Side-chain substitutions in a minibinder against a chalcone isomerase domain-containing protein

The target was a chalcone isomerase domain-containing protein from Pseudomonadaceae.

Target sequence: MKPLALFMTLILALPATASPSSLTLFGEGTASYLLVRVYDARLYAPAQTPVDRLLDQHTPRRLSLEYRVAIDRADIETAAWRTLERQHDSTRLAALRPAIDQLHGAMQSVQPGDRYLLEYQGDGTLELYFNEQPVIRLQNPELAEVYFGIWLGEPPLSPRLRAQLIGRR

Starting minibinder sequence: NEEEERNREKYRRYARILFMSGDPDLEKFEDAELEDLSEEEKEELRDLIRDVLRANGIEEDDIDAFLDFLFHDQQ

This is the structural model for those sequences.
């Protein structure tokens, strides 16, 4: 009867065609080093994603980091490599080194309040944002699995943070 | 205030010294939260941090202030 009600019904009936971009907050926590709080992290993924599918090459996901302290880019890279070397053999890391070096080359040192967002589209597209600005876009589903694995893999950078990011409570 | 800001910059430097030291005895505390540490673990961590910072030439008064920040005054 009312034109407005029909319009509202049509909007609600439209399919959620942007499902990969319709990510929900999966979990959040704080990364610490020796009691020093370094950044707040938030993981986003499709609702009801099983934990063992979070690193799947077809699973879209976002990880946001908001830094509480200043960190040089070199130290960000060192922490990443330290974790990756615990997780993967040297042959796999050697194969990925050019892609990891590209990703790290797009990074900057951070100040308190700076934000990184790492986004995987579920189709091989990996993007890094710094303070909401895109800084690199790569087509590499294996890199997306491995690099998100820093936080979500085994052993992760921080077992406490991983539990918070996936814990749902 | 300006003193608190100077202390934050100094304490960031000390945290970096600890991170770059690669001390294997510190590794078990890397992911720690204060509320999860026993009093014995707190004393062990204090001693480890002091040893590393002292070896890097940090004066005892500055080490004491940093430890008080980590265990008491961090907000």
């Amino acid at each position: 009867m009312k034109p407005l009600a029909l319009f509202m019904t049509l909007i609600l009936a439209l399919p959620a065609t942007a499902s990969p971009s319709s990510l929900t907050l999966f979990g959040e926590g704080t990364a610490s080093y020796l009691l020093v709080r370094v950044y707040d992290a938030r993981l986003y993924a499709p609702a009801q994603t099983p934990v063992d599918r979070l690193l799947d090459q077809h699973t879209p996901r976002r990880l946001s980091l908001e830094y509480r302290v200043a960190i040089d880019r070199a130290d960000i890279e060192t922490a990443a490599w330290r974790t990756l070397e615990r997780q993967h053999d040297s042959t796999r890391l050697a194969a990925l080194r050019p892609a990891i070096d590209q990703l790290h080359g797009a990074m900057q040192s951070v100040q308190p309040g700076d934000r990184y967002l790492l986004e995987y589209q579920g189709d091989g597209t990996l993007e890094l944002y710094f303070n909401e600005q895109p800084v690199i876009r790569l087509q590499n589903p294996e890199l997306a699995e491995v690099y998100f694995g820093i936080w979500l893999g085994e052993p992760p950078l921080s077992p406490r943070l991983r539990a918070q990011l996936i814990g749902r409570r | 205030n300006e003193e608190e800001e100077r202390n934050r910059e100094k304490y960031r430097r000390y945290a970096r010294i600890l991170f770059m030291s690669g001390d294997p005895d510190l590794e078990k505390f890397e992911d720690a939260e204060l509320e999860d540490l026993s009093e014995e673990e707190k004393e062990e961590l204090r001693d480890l941090i002091r040893d590393v910072l002292r070896a890097n030439g940090i004066e005892e008064d500055d080490i004491d202030a940093f430890l008080d920040f980590l265990f008491h005054d961090q907000q």

All structures were modeled, and the effects on binding are computed estimates that have not been tested by experiment.

With Glu9Ala/Glu30Ala, the binder was predicted to grip the target better than the starting design did. Position 9, in helix 1, made no lasting contact as either residue. In helix 2, Ala30 gave up the glutamate's salt bridge to target Arg82 but kept the packing on target Tyr33 and the main-chain hydrogen bond to target Leu34. Binder Glu27 exchanged a salt bridge with target Arg86 for a hydrogen bond to Tyr33. The charge at position 30 thus appeared dispensable, although neither substitution was tested alone. This mutant became the baseline.

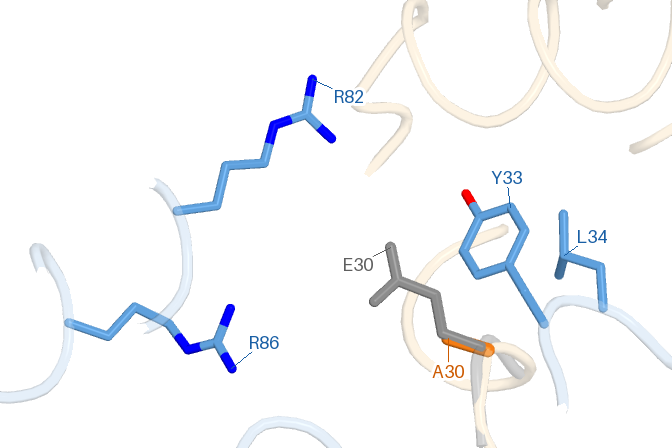
Glu30Ala, with the old side chain in gray, the new one in orange, and target Tyr33, Leu34, Arg82 and Arg86 in blue. These views use one predicted model apiece and draw its polar contacts as dashes; the description keeps to bonds found in a majority of the models.

Against the target, the Asp31Glu mutant was predicted to perform far worse than the baseline. Asp31, in the loop after helix 2, had rested against target Ser158 and Arg160, hydrogen bonding to the serine and to the arginine's backbone. The mutant could not be placed reliably on the target. Since glutamate keeps the charge and adds only a methylene group, the site seemed sensitive to side-chain geometry.

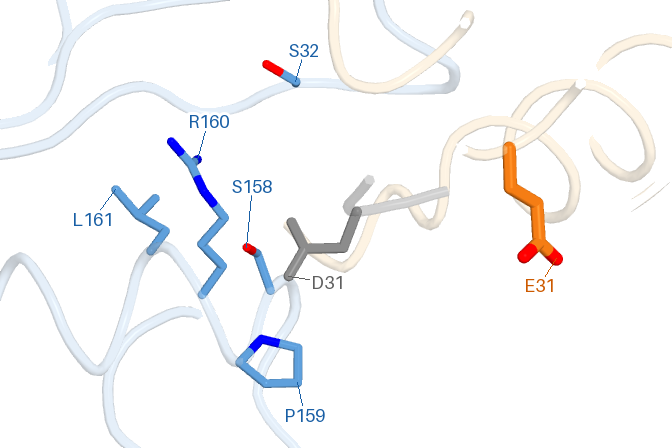
Asp31Glu laid onto the baseline pose, with target Ser32, Ser158, Pro159, Arg160 and Leu161.

Once Met20Leu was introduced, the design became a tighter binder in the model, and the substitution was kept. Met20, in helix 1, had only grazed target Arg82, and leucine grazed both Arg82 and Asp75. Such marginal contacts did not explain the gain.

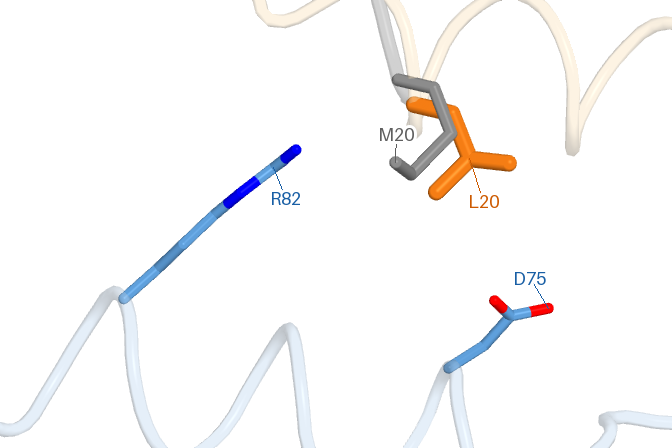
Met20Leu beside target Asp75 and Arg82.

The Ala15Gly/Ala32Lys/Leu37Tyr form was predicted to grip the target far less tightly and was dropped. Ala15, in helix 1, had brushed target Tyr33 and Val36, while the binder's loop residues Ala32 and Leu37 had brushed target Leu35. No dependable bound structure emerged. Glycine can destabilize a helix, and the larger loop residues may have crowded Leu35, but these effects could not be separated.

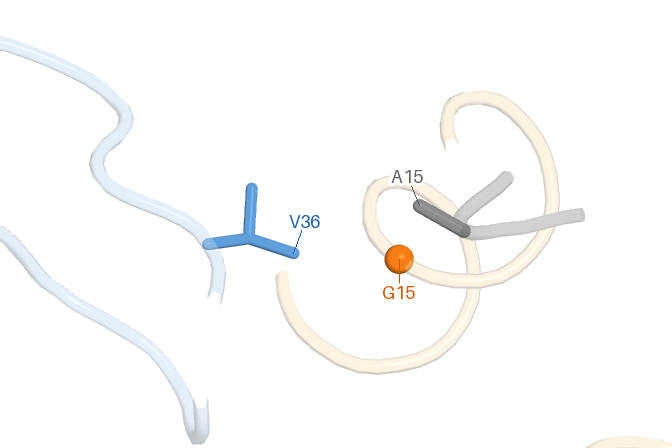
Ala15Gly beside target Val36.

As a result of Leu26Met/Asp31Met/Leu70Tyr, much of the predicted affinity was lost, and the baseline stood. Leu26 in helix 2 and Leu70 in helix 4 had lain against target Leu34 and Leu35, respectively. Methionine at position 31 lacked the carboxylate that suited target Ser158 and the Arg160 backbone. That was a plausible cause, but the mutant's position on the target was uncertain, and either leucine replacement could have contributed.

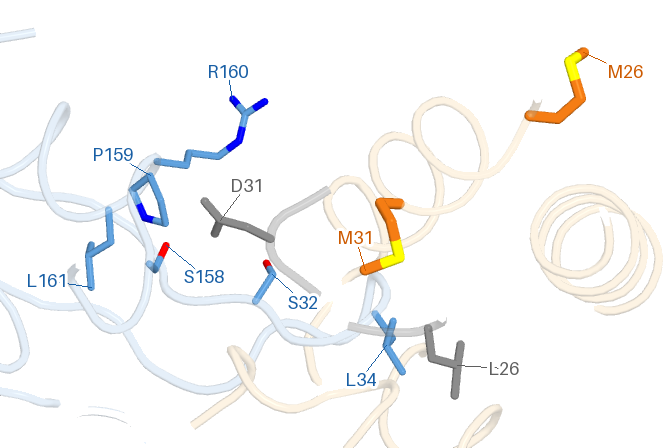
Asp31Met and Leu26Met laid onto the baseline pose, with target Ser32, Leu34 and Ser158 through Leu161.

The next mutant carried Asp31Asn/Leu45Gln, and its computed affinity worsened sharply. Asparagine preserved the size of aspartate but removed its charge beside target Arg160, while glutamine put a polar amide where Leu45, in helix 3, had packed against target Leu35. Either change might have been costly, and the model offered no trustworthy complex to distinguish them. Neither was kept.

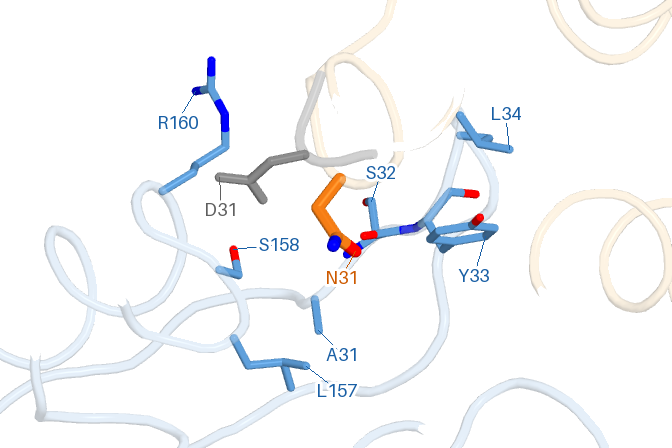
Asp31Asn laid onto the baseline pose, with target residues including Ser32, Tyr33, Ser158 and Arg160.

With Asp31Glu, now on the baseline containing Leu20, the binder was again predicted to grip the target far worse. This time the contacts could be read. Glu31 kept the hydrogen bond to target Ser158 and leaned on Pro159, but lost the packing on Arg160 and the bond to its backbone. Binder Phe19 also parted from target Asp75. The longer side chain apparently fitted differently against the target, and aspartate was retained.

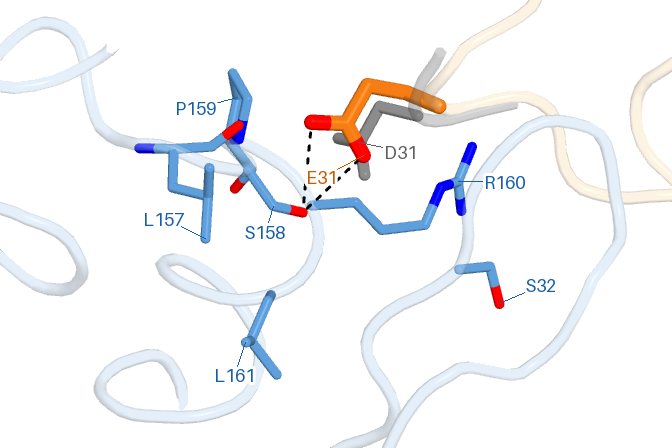
Asp31Glu among target Ser32 and Leu157 through Leu161.

The Arg12Tyr/Gly22Gln mutant performed better than the baseline in the prediction and replaced it. In helix 1, Arg12 had packed only on target Ala70, whereas tyrosine spread across Val69, Ala70 and Ile71 and hydrogen bonded to Asp75. In the following binder loop, Gln22 supplied a side chain to rest on target Arg82, which glycine had scarcely reached. Binder Gln74 gained a hydrogen bond to the target Arg37 backbone, while binder Arg16 and Phe19 lost contacts with target Asp72 and Asp75, respectively. Broader packing at either substituted position may have accounted for the gain.

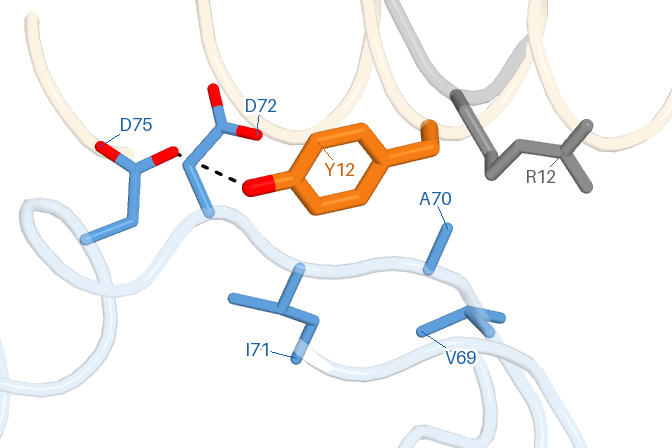
Arg12Tyr with target Val69, Ala70, Ile71, Asp72 and Asp75.

Once Leu70Gly was introduced, the design became a weaker binder in the model, so leucine stayed. From helix 4, Leu70 had covered target Leu35 and Val36, but glycine made only glancing contact with Leu35. The loss probably reflected reduced hydrophobic burial, perhaps compounded by a less stable helix.

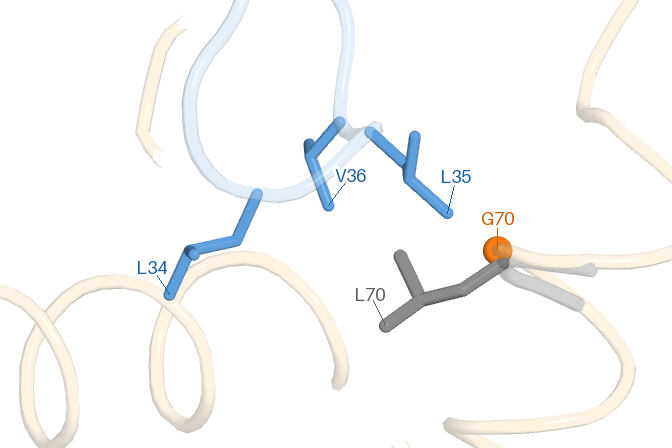
Leu70Gly beside target Leu34, Leu35 and Val36.

The Gln22Glu/Asp31Glu form was predicted to hold the target much less tightly and was discarded. Glu22 added a salt bridge to its packing on target Arg82. Glu31 kept most of the aspartate's contacts with target Ser158 and Arg160 and reached Pro159, but its own backbone no longer bonded to Arg160. Binder Phe19 lost its packing on target Thr78, and binder Gln74 its bond to the target Arg37 backbone. These modest shifts hardly explained so large a decline, although it agreed with the results for Asp31Glu alone.

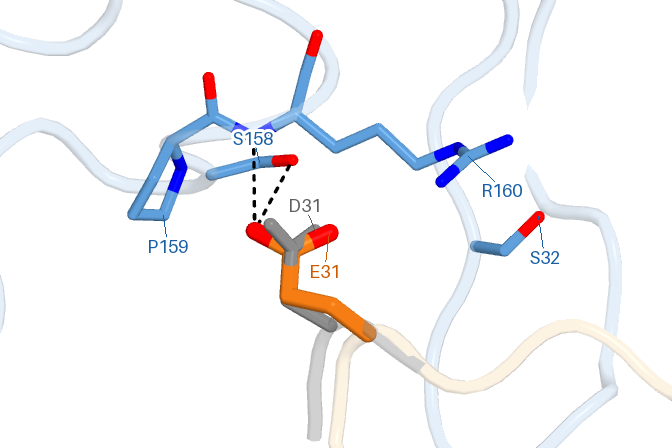
Asp31Glu with target Ser32, Ser158, Pro159 and Arg160.

As a result of Phe29Thr, predicted affinity fell steeply, and the baseline was unchanged. Phe29, in helix 2, had only skimmed target Leu34, yet the mutant had no well-defined binding mode. That contact seemed too slight to be the explanation. The ring may have supported the binder's own fold, or the β-branched threonine may have disturbed the helix.

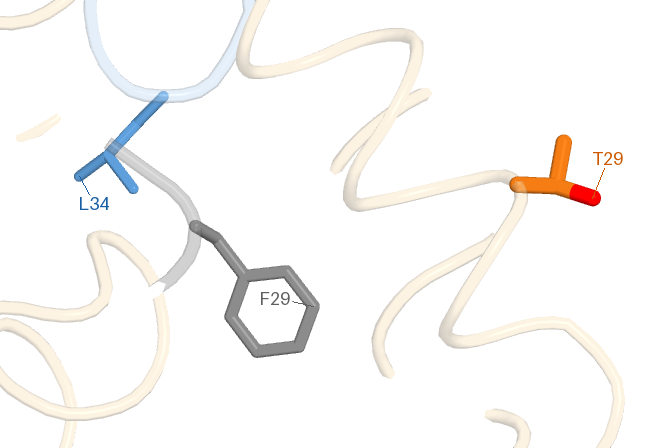
Phe29Thr laid onto the baseline pose, beside target Leu34.

The next mutant carried Tyr12Lys/Ala15Met/Phe19Trp, and its computed affinity improved. All three positions lay in helix 1. Lys12 kept only target Ala70 among the tyrosine's partners but formed a salt bridge with Asp72. Met15 packed against target Tyr33 and Val36, which alanine had hardly reached. Trp19 preserved the phenylalanine's contacts with target Tyr33, Thr78, Ala79 and Arg82 and extended to Asp75. Elsewhere, binder Glu33 gained a hydrogen bond to target Ser32, while binder Leu70 and Gln74 lost contacts with target Leu35 and Arg37, respectively. Fuller packing and the new charge pair were both plausible contributors, and the three substitutions entered the baseline together.

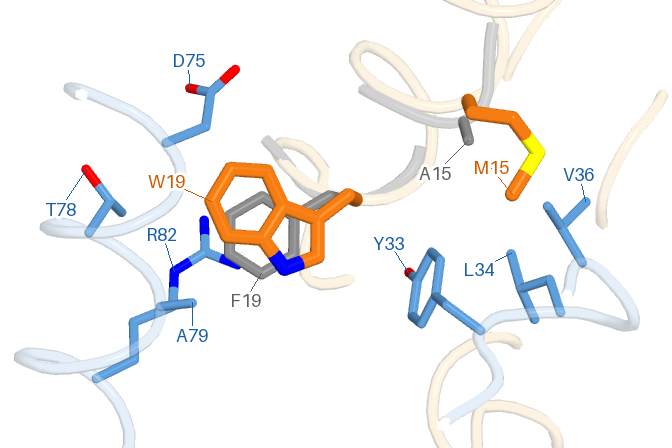
Phe19Trp and Ala15Met with target Tyr33, Leu34, Val36, Asp75, Thr78, Ala79 and Arg82.

With Lys28Pro/Asp31Glu, the binder was expected to grip the target far worse, and the pair was set aside. Lys28 had made no persistent contact with the target, though proline there could have distorted helix 2. No reliable complex was obtained. Because Asp31Glu had been heavily penalized by itself, the proline's share remained unknown.

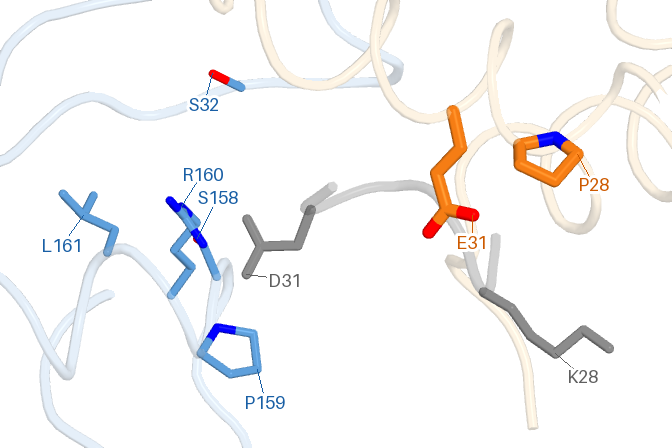
Asp31Glu and Lys28Pro laid onto the baseline pose, with target Ser32 and Ser158 through Leu161.

Against the target, the Leu18Ile/Leu20Glu mutant was predicted to perform far worse than the baseline and was not adopted. Leu18, in helix 1, had packed on target Leu34 and bonded through its backbone to target Tyr33, whereas isoleucine only grazed both. Glu20 formed no salt bridge with target Arg82 and lost even the leucine's faint contact. Binder Arg16 gained a salt bridge to target Asp72, but both it and Trp19 stopped packing on target Asp75, and binder Glu27 lost its bond to Tyr33. The pattern suggested that one or both substitutions had shifted helix 1.

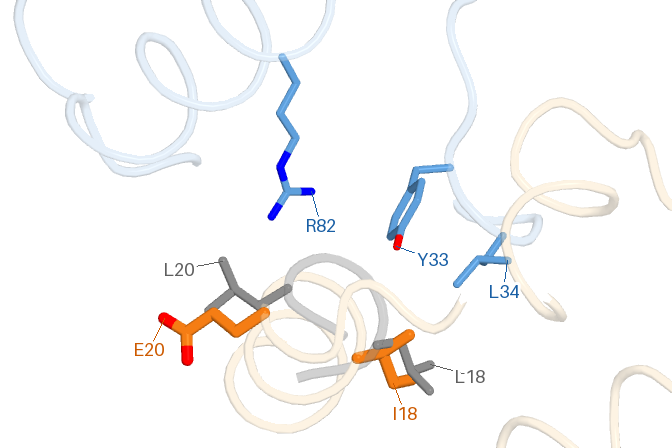
Leu18Ile and Leu20Glu with target Tyr33, Leu34 and Arg82.

Once Asp31Glu/His72Val was introduced, the design became a much weaker binder in the model, and the baseline stood. His72, in helix 4, had had no regular partner on the target, and the mutant's placement was unresolved. Glutamate at position 31 was the likelier cause, given its earlier behavior, though an effect of valine could not be excluded.

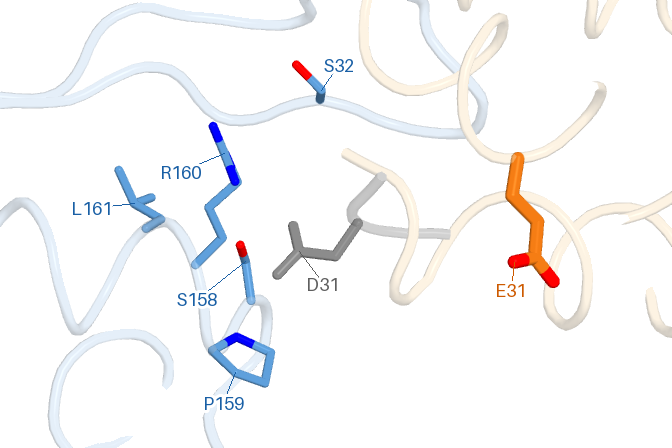
Asp31Glu laid onto the baseline pose, with target Ser32 and Ser158 through Leu161.

The best design overall carried Glu9Ala/Arg12Lys/Ala15Met/Phe19Trp/Met20Leu/Gly22Gln/Glu30Ala. It was predicted to bind far better than the starting design, with a confidently modeled interface.

Final sequence: NEEEERNRAKYKRYMRILWLSQDPDLEKFADAELEDLSEEEKEELRDLIRDVLRANGIEEDDIDAFLDFLFHDQQ

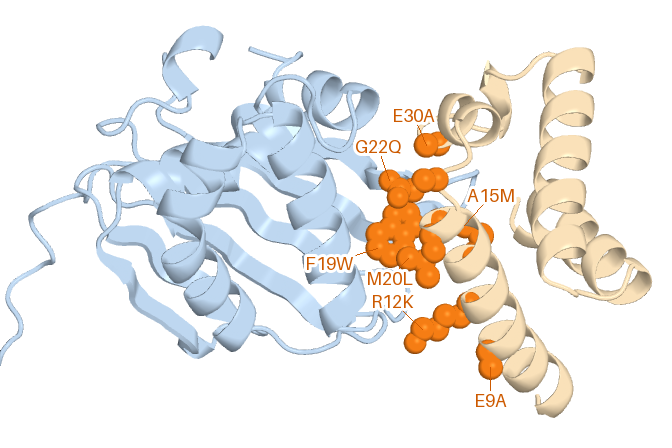
The final complex, with the target in pale blue, the binder in pale orange, and side chains that differ from the start as orange spheres.

The predictions favored a binder that surrounded the target's Tyr33 to Val36 segment with nonpolar side chains, here Met15, Leu18, Leu26, Leu45, Phe71 and the binder's own Leu34. Alanine sufficed at binder position 30, where the hydrogen bond came from the main chain. Toward the target helix bearing Asp75 and Arg82, the favored combination offered a large aromatic residue at 19, Arg16 to pair with Asp75, and Gln22 to lie on Arg82, with Lys12 reaching nearby target Asp72. Leucine at 20 was the only improvement isolated by a single substitution.

The most consistent predicted preference was for aspartate at binder position 31, facing target Ser158 and Arg160. Every mutant that replaced it fared far worse, although only glutamate was tested alone. The predictions also disfavored glycine at 70, threonine at 29, and the combinations that included Ala15Gly, Leu45Gln or Leu18Ile/Leu20Glu. Overall, they favored fuller packing from helix 1 while the short acidic side chain at 31 and the surrounding hydrophobic residues stayed in place.